# Side-chain chemistry of a minibinder against a streptococcal conjugal transfer protein

A surface that mixes hydrocarbon with charged and polar groups poses a double problem: a binder must cover the nonpolar patches while compensating the polar groups for the water they lose. The site considered here, on a conjugal transfer protein from Streptococcus, is such a surface, built from strands and neighbouring loops.

The target sequence, possibly a single domain of the protein, is: MKLIDDTETESEEKEDLDSFLNLFFTNYTTNQENLDLLAKDISALENTTYKSLDYSYYKSDGKKVMAFAQVTFEIAGNTHSENFTLSLQPKDESYFVQSLKHTIPKNYTKTNTTKGDTK

The starting minibinder, of 92 residues, is: SFKKLAKKAAFLIYRLFAILGLEPKNPNYNYEDEDNEEFKDNFRFSEENGKSYIILKGDKGSKKVSFEELEKYLGSKEIDILKEFERIVRSQ

Modelled complex:
Amino acid sequence: MKLIDDTETESEEKEDLDSFLNLFFTNYTTNQENLDLLAKDISALENTTYKSLDYSYYKSDGKKVMAFAQVTFEIAGNTHSENFTLSLQPKDESYFVQSLKHTIPKNYTKTNTTKGDTK
Amino acid sequence: SFKKLAKKAAFLIYRLFAILGLEPKNPNYNYEDEDNEEFKDNFRFSEENGKSYIILKGDKGSKKVSFEELEKYLGSKEIDILKEFERIVRSQ
């Protein structure tokens, strides 16, 4: 009997993933040494305080998880939001950040349809 | 390598758009696309009286930020990345 390895994310897994993102963003703004245990080649932010995870969305293919996150940061007493796309690898009953992007991948944007109309 | 530096600089430039509440003029900007000439459409560097500036090209107009003003938003390591990126871009 084979186990199904590509189960879609459920509410329980979302809670675990949200908990991991909170851990990641906390260390992303406070502790490079801890961040290095959670992520590949990501530099901690300077002068920035992590406030909250405002929105999260996950897509899993059973091998990795793509996360889209909106977070609130504070700099010099002022808050603002930043959006991230993260690639997460399951590791040791938790996760490891393989990549962090500050932009949405081109194939998810709705603001411009590229025309391939060159002769 | 310059490619690695450019990716770090692009990340910080996107961050500045978000911090300043500014939308890029070209919203399909994607610094992960290595052939994407559109990366250059959203900003430029300038120099006036020995002072460096970044000009962020937003959808509702450009915003000129001195490297001194960047200290309000970014740390010294992050600013050093942008200074090194500017230096290399201007030397080419």

Every complex described is a computed model, and every outcome a prediction drawn from such models, with nothing measured. Each step alters the best design so far, the incumbent, and is judged against it. Target residues are always marked as such; all others belong to the binder.

## Helix 1 and its surroundings

The first step, p.Lys72Glu, reverses a charge in helix 3, where the lysine only grazes target Ile75 and Ala76. The substitution is predicted to be tolerated, without gain, so the starting design remains the incumbent. Glutamate keeps the same faint contacts, suggesting that charge matters little here.

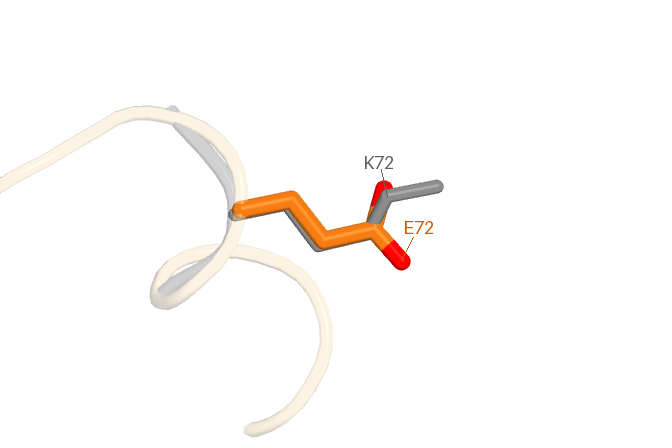
The site of p.Lys72Glu, with the old side chain gray and the new one orange; target residues, blue in close-ups, are too distant to appear here. In every panel, a dashed line is a polar contact in that particular model; the discussion ignores those that don't recur across predictions.

In helix 1, p.Tyr14Ala and p.Arg15Ala together shorten adjacent side chains. Tyr14 rests against target His102, while Arg15 lies against target Leu45, Glu82 and His102, hydrogen-bonds to target Thr48 and forms a salt bridge with target Glu82. The modelled interface deteriorates sharply, and the variant cannot be placed reliably. Alanine presumably replaces neither the aromatic surface nor the charged group, although the two losses cannot be weighed separately.

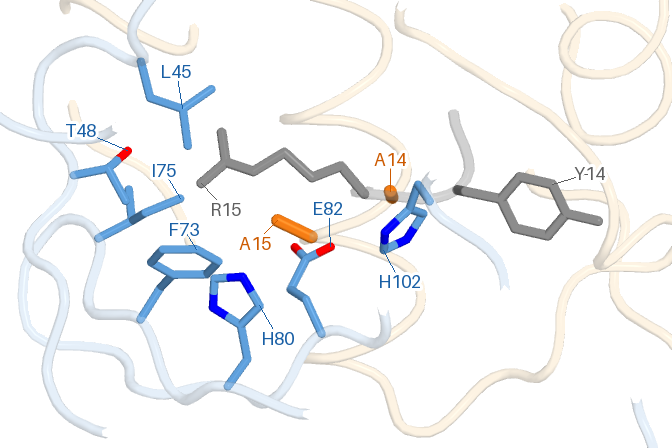
The p.Tyr14Ala and p.Arg15Ala pair, with target residues including Leu45, Thr48, Glu82 and His102.

The loop substitution p.Asn28Thr alters a residue in marginal contact with target Thr109. Predicted binding is essentially unchanged, and the incumbent stands. Threonine brushes target Ile104 instead, apparently trading one peripheral contact for another.

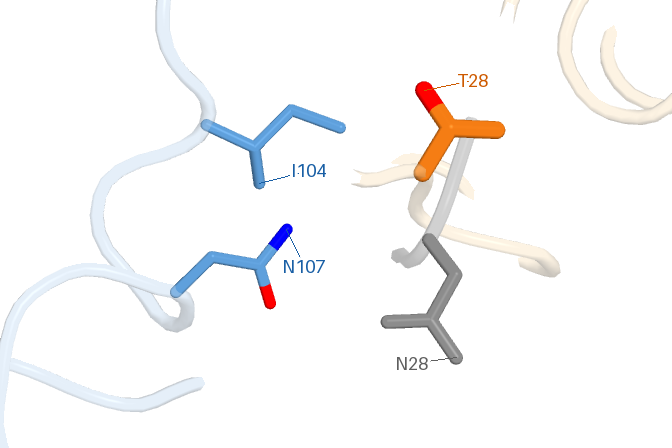
The p.Asn28Thr substitution near target Ile104 and Asn107, with the old binder superposed on the new pose.

The next step combines p.Asn30Phe, at a loop residue that skims target Thr103, with p.Leu74Ile, at a helix 3 residue whose backbone hydrogen-bonds to target Asn47. This variant is predicted to bind far worse and has no dependable placement. The phenyl ring may crowd the loop, or the β-branched isoleucine may disturb the helix; neither effect is isolated.

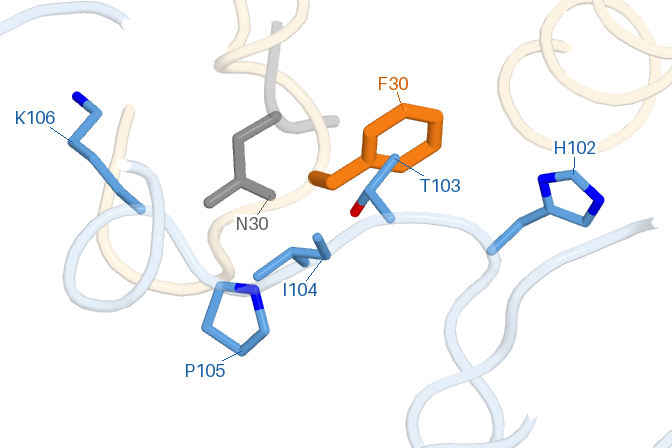
The p.Asn30Phe substitution beside target His102 to Lys106, with the variant superposed on the earlier pose.

In helix 4, p.Ser76Tyr enlarges a residue whose backbone hydrogen-bonds to target Glu46. The modelled interface holds steady, and the substitution is not adopted. Tyrosine preserves the bond, as is reasonable for an interaction made by the main chain.

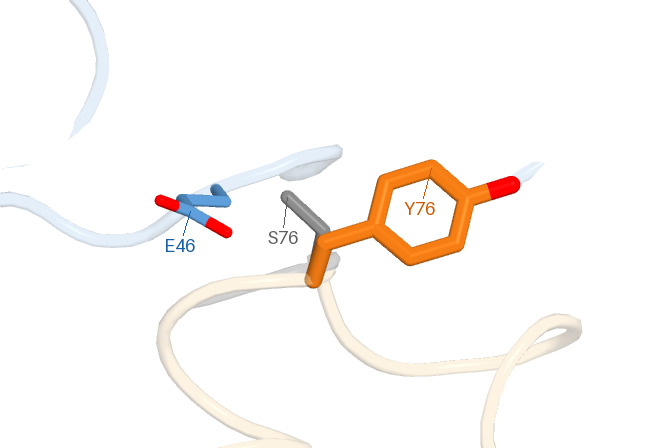
The p.Ser76Tyr substitution beside target Glu46.

Another pairing joins p.Ile19Met to p.Leu74Lys. Ile19, in helix 1, nestles against target Ile75 and His80, while Leu74 supplies the backbone bond to target Asn47. The combination is predicted to be severely damaging, leaving no well-defined complex. Flexible methionine might fit the patch less snugly, or lysine might upset the packing around helix 3. Both Leu74 replacements accompany large losses, but neither occurs alone.

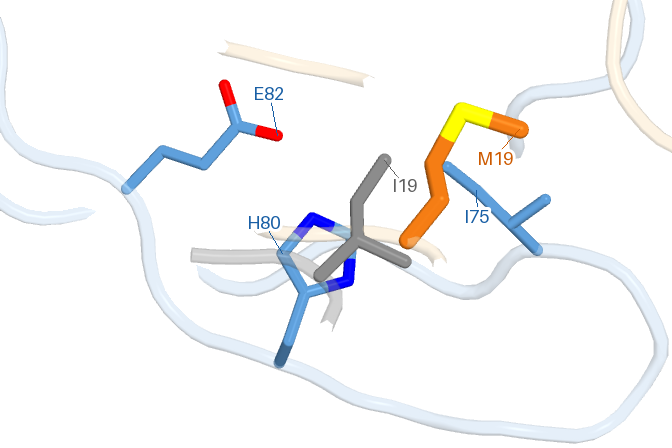
The p.Ile19Met substitution with target Ile75, His80 and Glu82.

## Charged positions in helices 1 and 4

The substitutions p.Arg15Phe and p.Glu78Arg alter both the salt-bridge partner of target Glu82 and a helix 4 glutamate. The latter lies against target Glu46 and hydrogen-bonds to its backbone, bringing like charges close. Predicted binding is much worse, with no reliable arrangement of the partners. Arginine at position 78 could in principle complement target Glu46, so the loss of Arg15's polar interactions is a plausible, unproven cause.

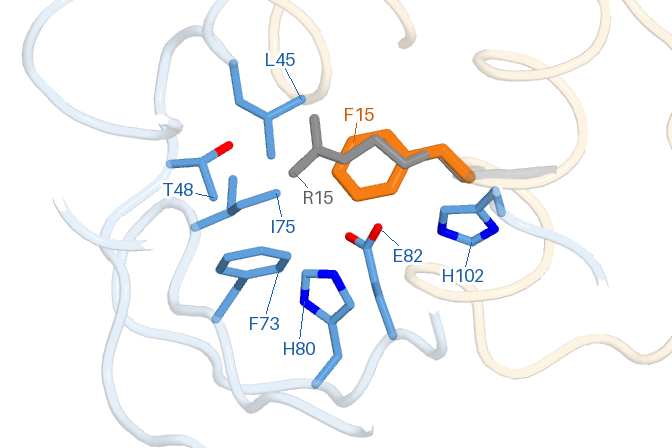
The p.Arg15Phe substitution superposed on the earlier pose, among target residues including Leu45, Thr48, Phe73 and Glu82.

Next, p.Lys4Tyr changes a helix 1 residue that scarcely reaches target Asp41, while p.Arg15Leu puts an aliphatic group in place of the arginine bonded to target Thr48 and Glu82. The modelled interface deteriorates greatly, and its geometry becomes uncertain. Leucine can mimic arginine's hydrocarbon stem but offers neither charge nor side-chain hydrogen bonds, which may account for the loss.

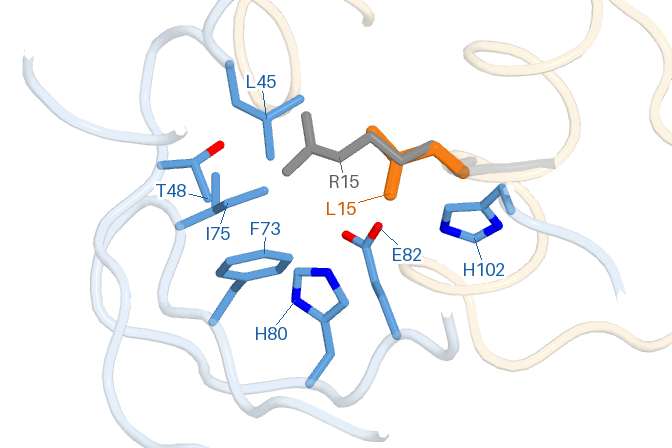
The p.Arg15Leu substitution superposed on the earlier pose, with target residues including Leu45, Thr48 and Glu82.

On its own, p.Lys4Leu removes the charge at the fringe of target Asp41. It is predicted to be tolerated but does not displace the incumbent. Leucine makes no persistent target contact. The lysine thus seems dispensable, pointing toward Arg15 in the preceding step, although tyrosine at position 4 is untested alone.

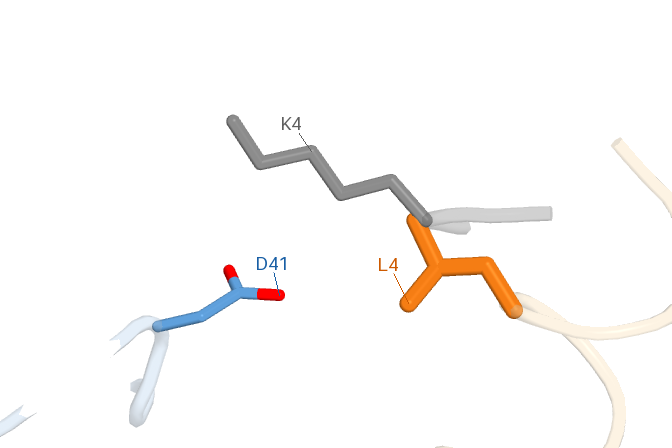
The p.Lys4Leu substitution near target Asp41.

With p.Arg15Asp and p.Glu78Leu, an acid replaces the partner of target Glu82, and a hydrocarbon replaces the acid beside target Glu46. The pair is predicted to be highly damaging, and no trustworthy pose emerges. Aspartate would probably repel target Glu82. More generally, every Arg15 replacement forfeits the salt bridge, a possible common cause despite the accompanying substitutions.

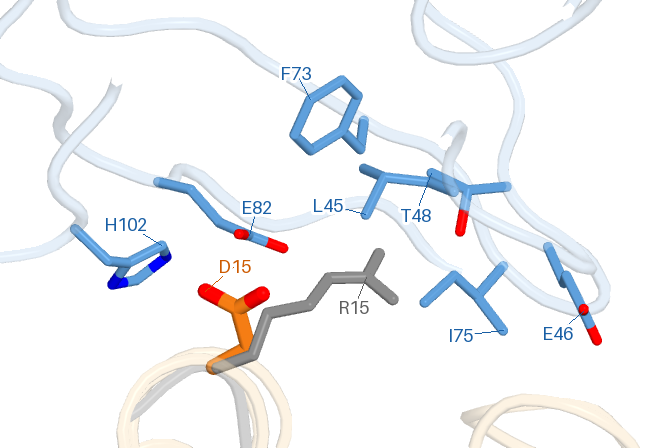
The p.Arg15Asp substitution superposed on the earlier pose, with target residues including Glu46, Thr48 and Glu82.

## Along the target strands

The following step makes p.Tyr31Ile, at a loop residue lightly touching target Lys101 and Thr103, and p.Glu68Ser, at a helix 3 position without lasting target contact. The predicted effect is neutral, and the starting design is still the incumbent. Ile31 grazes only target Lys101, and Ser68 stays out of contact, so both positions appear peripheral. Elsewhere, Ala18 settles against target Glu82 without evident benefit.

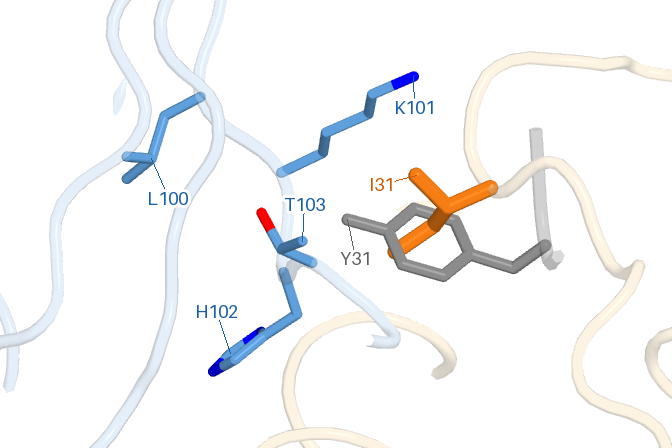
The p.Tyr31Ile substitution beside target Leu100 to Thr103.

The substitutions p.Ala18Leu and p.Ile79Leu come together. Ala18, in helix 1, only just reaches target His80, Ser81, Glu82 and His102; Ile79, in helix 4, has no stable target contact. The modelled interface improves greatly, and this variant becomes the incumbent. Leu18 presses against target Glu82, Leu79 remains out of contact, and the backbone of Glu78 gains a hydrogen bond to target Glu46. Leu18 may fill space that alanine leaves open, while Leu79 may adjust the seating of helix 4, so the credit belongs to the pair.

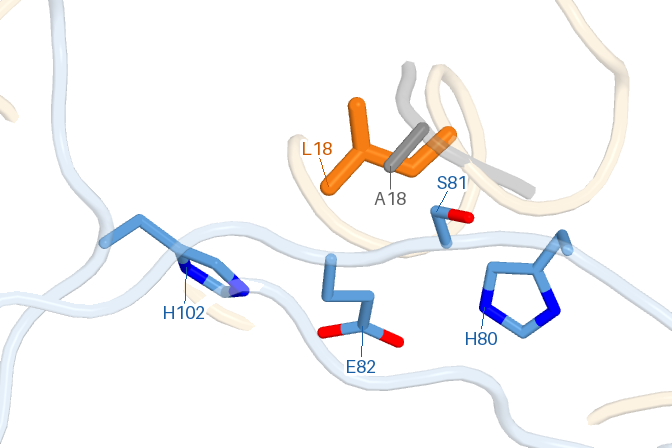
The p.Ala18Leu substitution with target His80, Ser81, Glu82 and His102.

## Around target Glu46 and Ile75

On this new background, p.Glu78Ser shortens the acid that lies against target Glu46, hydrogen-bonded to it despite their like charges. The substitution is predicted to be advantageous and is carried forward. Ser78 keeps the bond from its own backbone and makes a side-chain hydrogen bond to target Glu46, while the backbone bond to target Asn47 passes from Leu74 to Lys72. Exchanging a repelling carboxylate for a hydroxyl donor probably explains the gain. Arginine and leucine also remove the acid, but the simultaneous loss of Arg15 could mask any benefit in those variants.

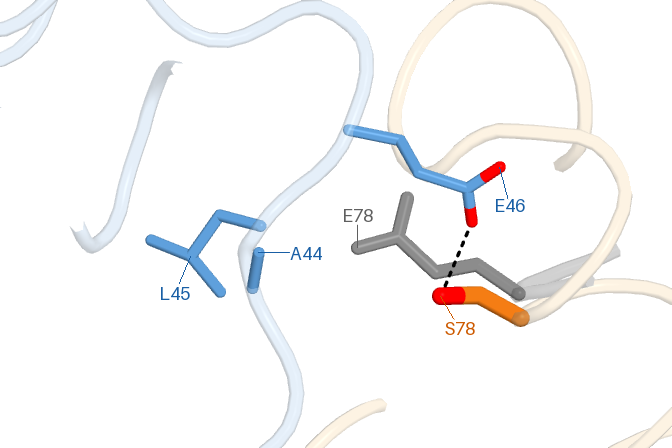
The p.Glu78Ser substitution with target Ala44, Leu45 and Glu46.

In helix 3, p.Tyr73Phe removes the hydroxyl from a residue in glancing contact with target Glu46, Asn47 and Ile75. The variant is predicted to bind about as well as the incumbent, which is retained. Phenylalanine makes the same light contacts, suggesting that the hydroxyl contributes little.

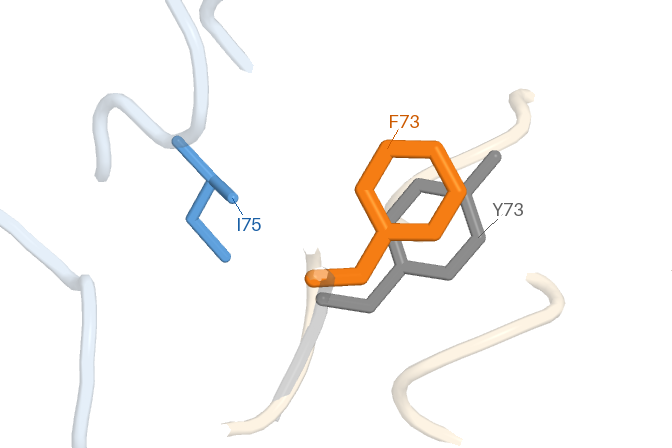
The p.Tyr73Phe substitution beside target Ile75.

The same tyrosine changes in p.Tyr73Gln, now with p.Gly75Ala at a loop residue that skirts target Glu46 and Asn47. Predicted binding falls steeply, and the complex has no reliable geometry. The faint original contacts do not explain this. The ring may support the binder's own packing, or glycine may permit a turn between helices 3 and 4 that alanine strains.

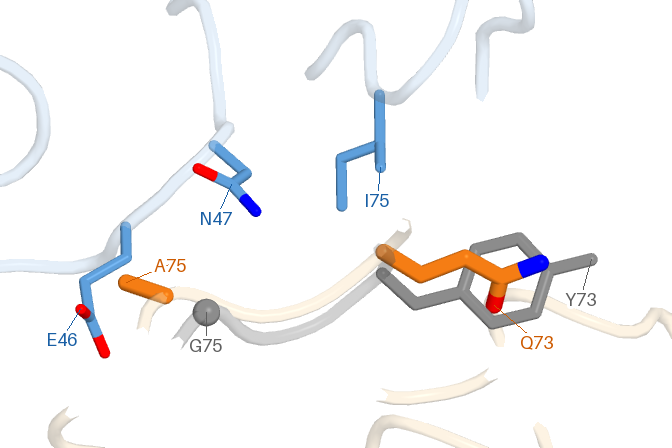
The p.Tyr73Gln and p.Gly75Ala variant superposed on the earlier pose, with target Glu46, Asn47 and Ile75.

The single substitution p.Ile19Gln introduces an amide where isoleucine meets target Ile75 and His80. It is predicted to be strongly damaging and is not kept. Glutamine still lies against both residues, and Arg15 gains contact with target His102, but the hydrogen bonds from Arg15 to target Thr48 and from the Ser78 side chain to target Glu46 disappear. A compact, branched hydrocarbon may be needed to hold the wider interface in register, a reading also consistent with the methionine variant.

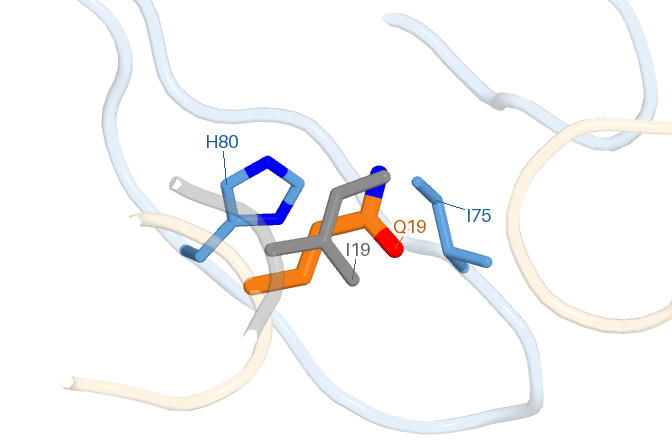
The p.Ile19Gln substitution with target Ile75 and His80.

With p.Ser76Lys, a positive charge enters at a residue bonded through its backbone to target Glu46. The modelled interface neither improves nor deteriorates appreciably, leaving the incumbent in place. Lysine keeps the backbone bond and forms no salt bridge; as with tyrosine, the main chain appears to do the work.

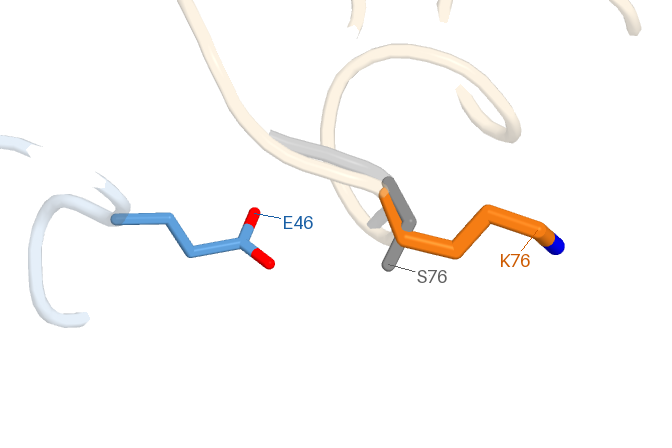
The p.Ser76Lys substitution beside target Glu46.

## The interface as a whole

The best design carries p.Ala18Leu, p.Glu78Ser and p.Ile79Leu. Its interface is modelled with confidence, and it is predicted to bind far better than the starting design.

Its sequence is: SFKKLAKKAAFLIYRLFLILGLEPKNPNYNYEDEDNEEFKDNFRFSEENGKSYIILKGDKGSKKVSFEELEKYLGSKSLDILKEFERIVRSQ

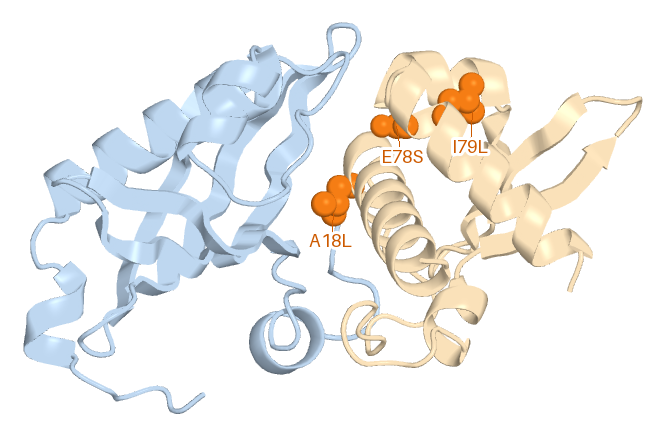
The whole final complex, with the target pale blue, the binder pale orange and the side chains that differ from the start as orange spheres.

The predictions favor a helix 1 that surrounds a charged anchor with nonpolar packing. Arg15 pairs with target Glu82 and hydrogen-bonds to target Thr48, while branched, hydrophobic Ile19 covers target Ile75 and His80. Leu18, favored together with Leu79, adds bulk against target Glu82. Aromatic Phe11 and Tyr14 meet target His102 and reach target Phe84 and Ile104, respectively, although neither is tested alone.

At the target loop, the models favor backbone hydrogen bonds: Glu71 and Lys72 engage target Asn47, and Ser76, Lys77 and Ser78 engage target Glu46. Position 78 is better served by a small hydroxyl donor than by an acid, whereas positions 4, 28, 31, 68, 72 and 76 accept the substitutions tried. The predictions argue against a polar amide at position 19 and, on the less direct evidence of paired substitutions, against replacing Arg15 or Leu74, or losing the ring at position 73 together with Gly75.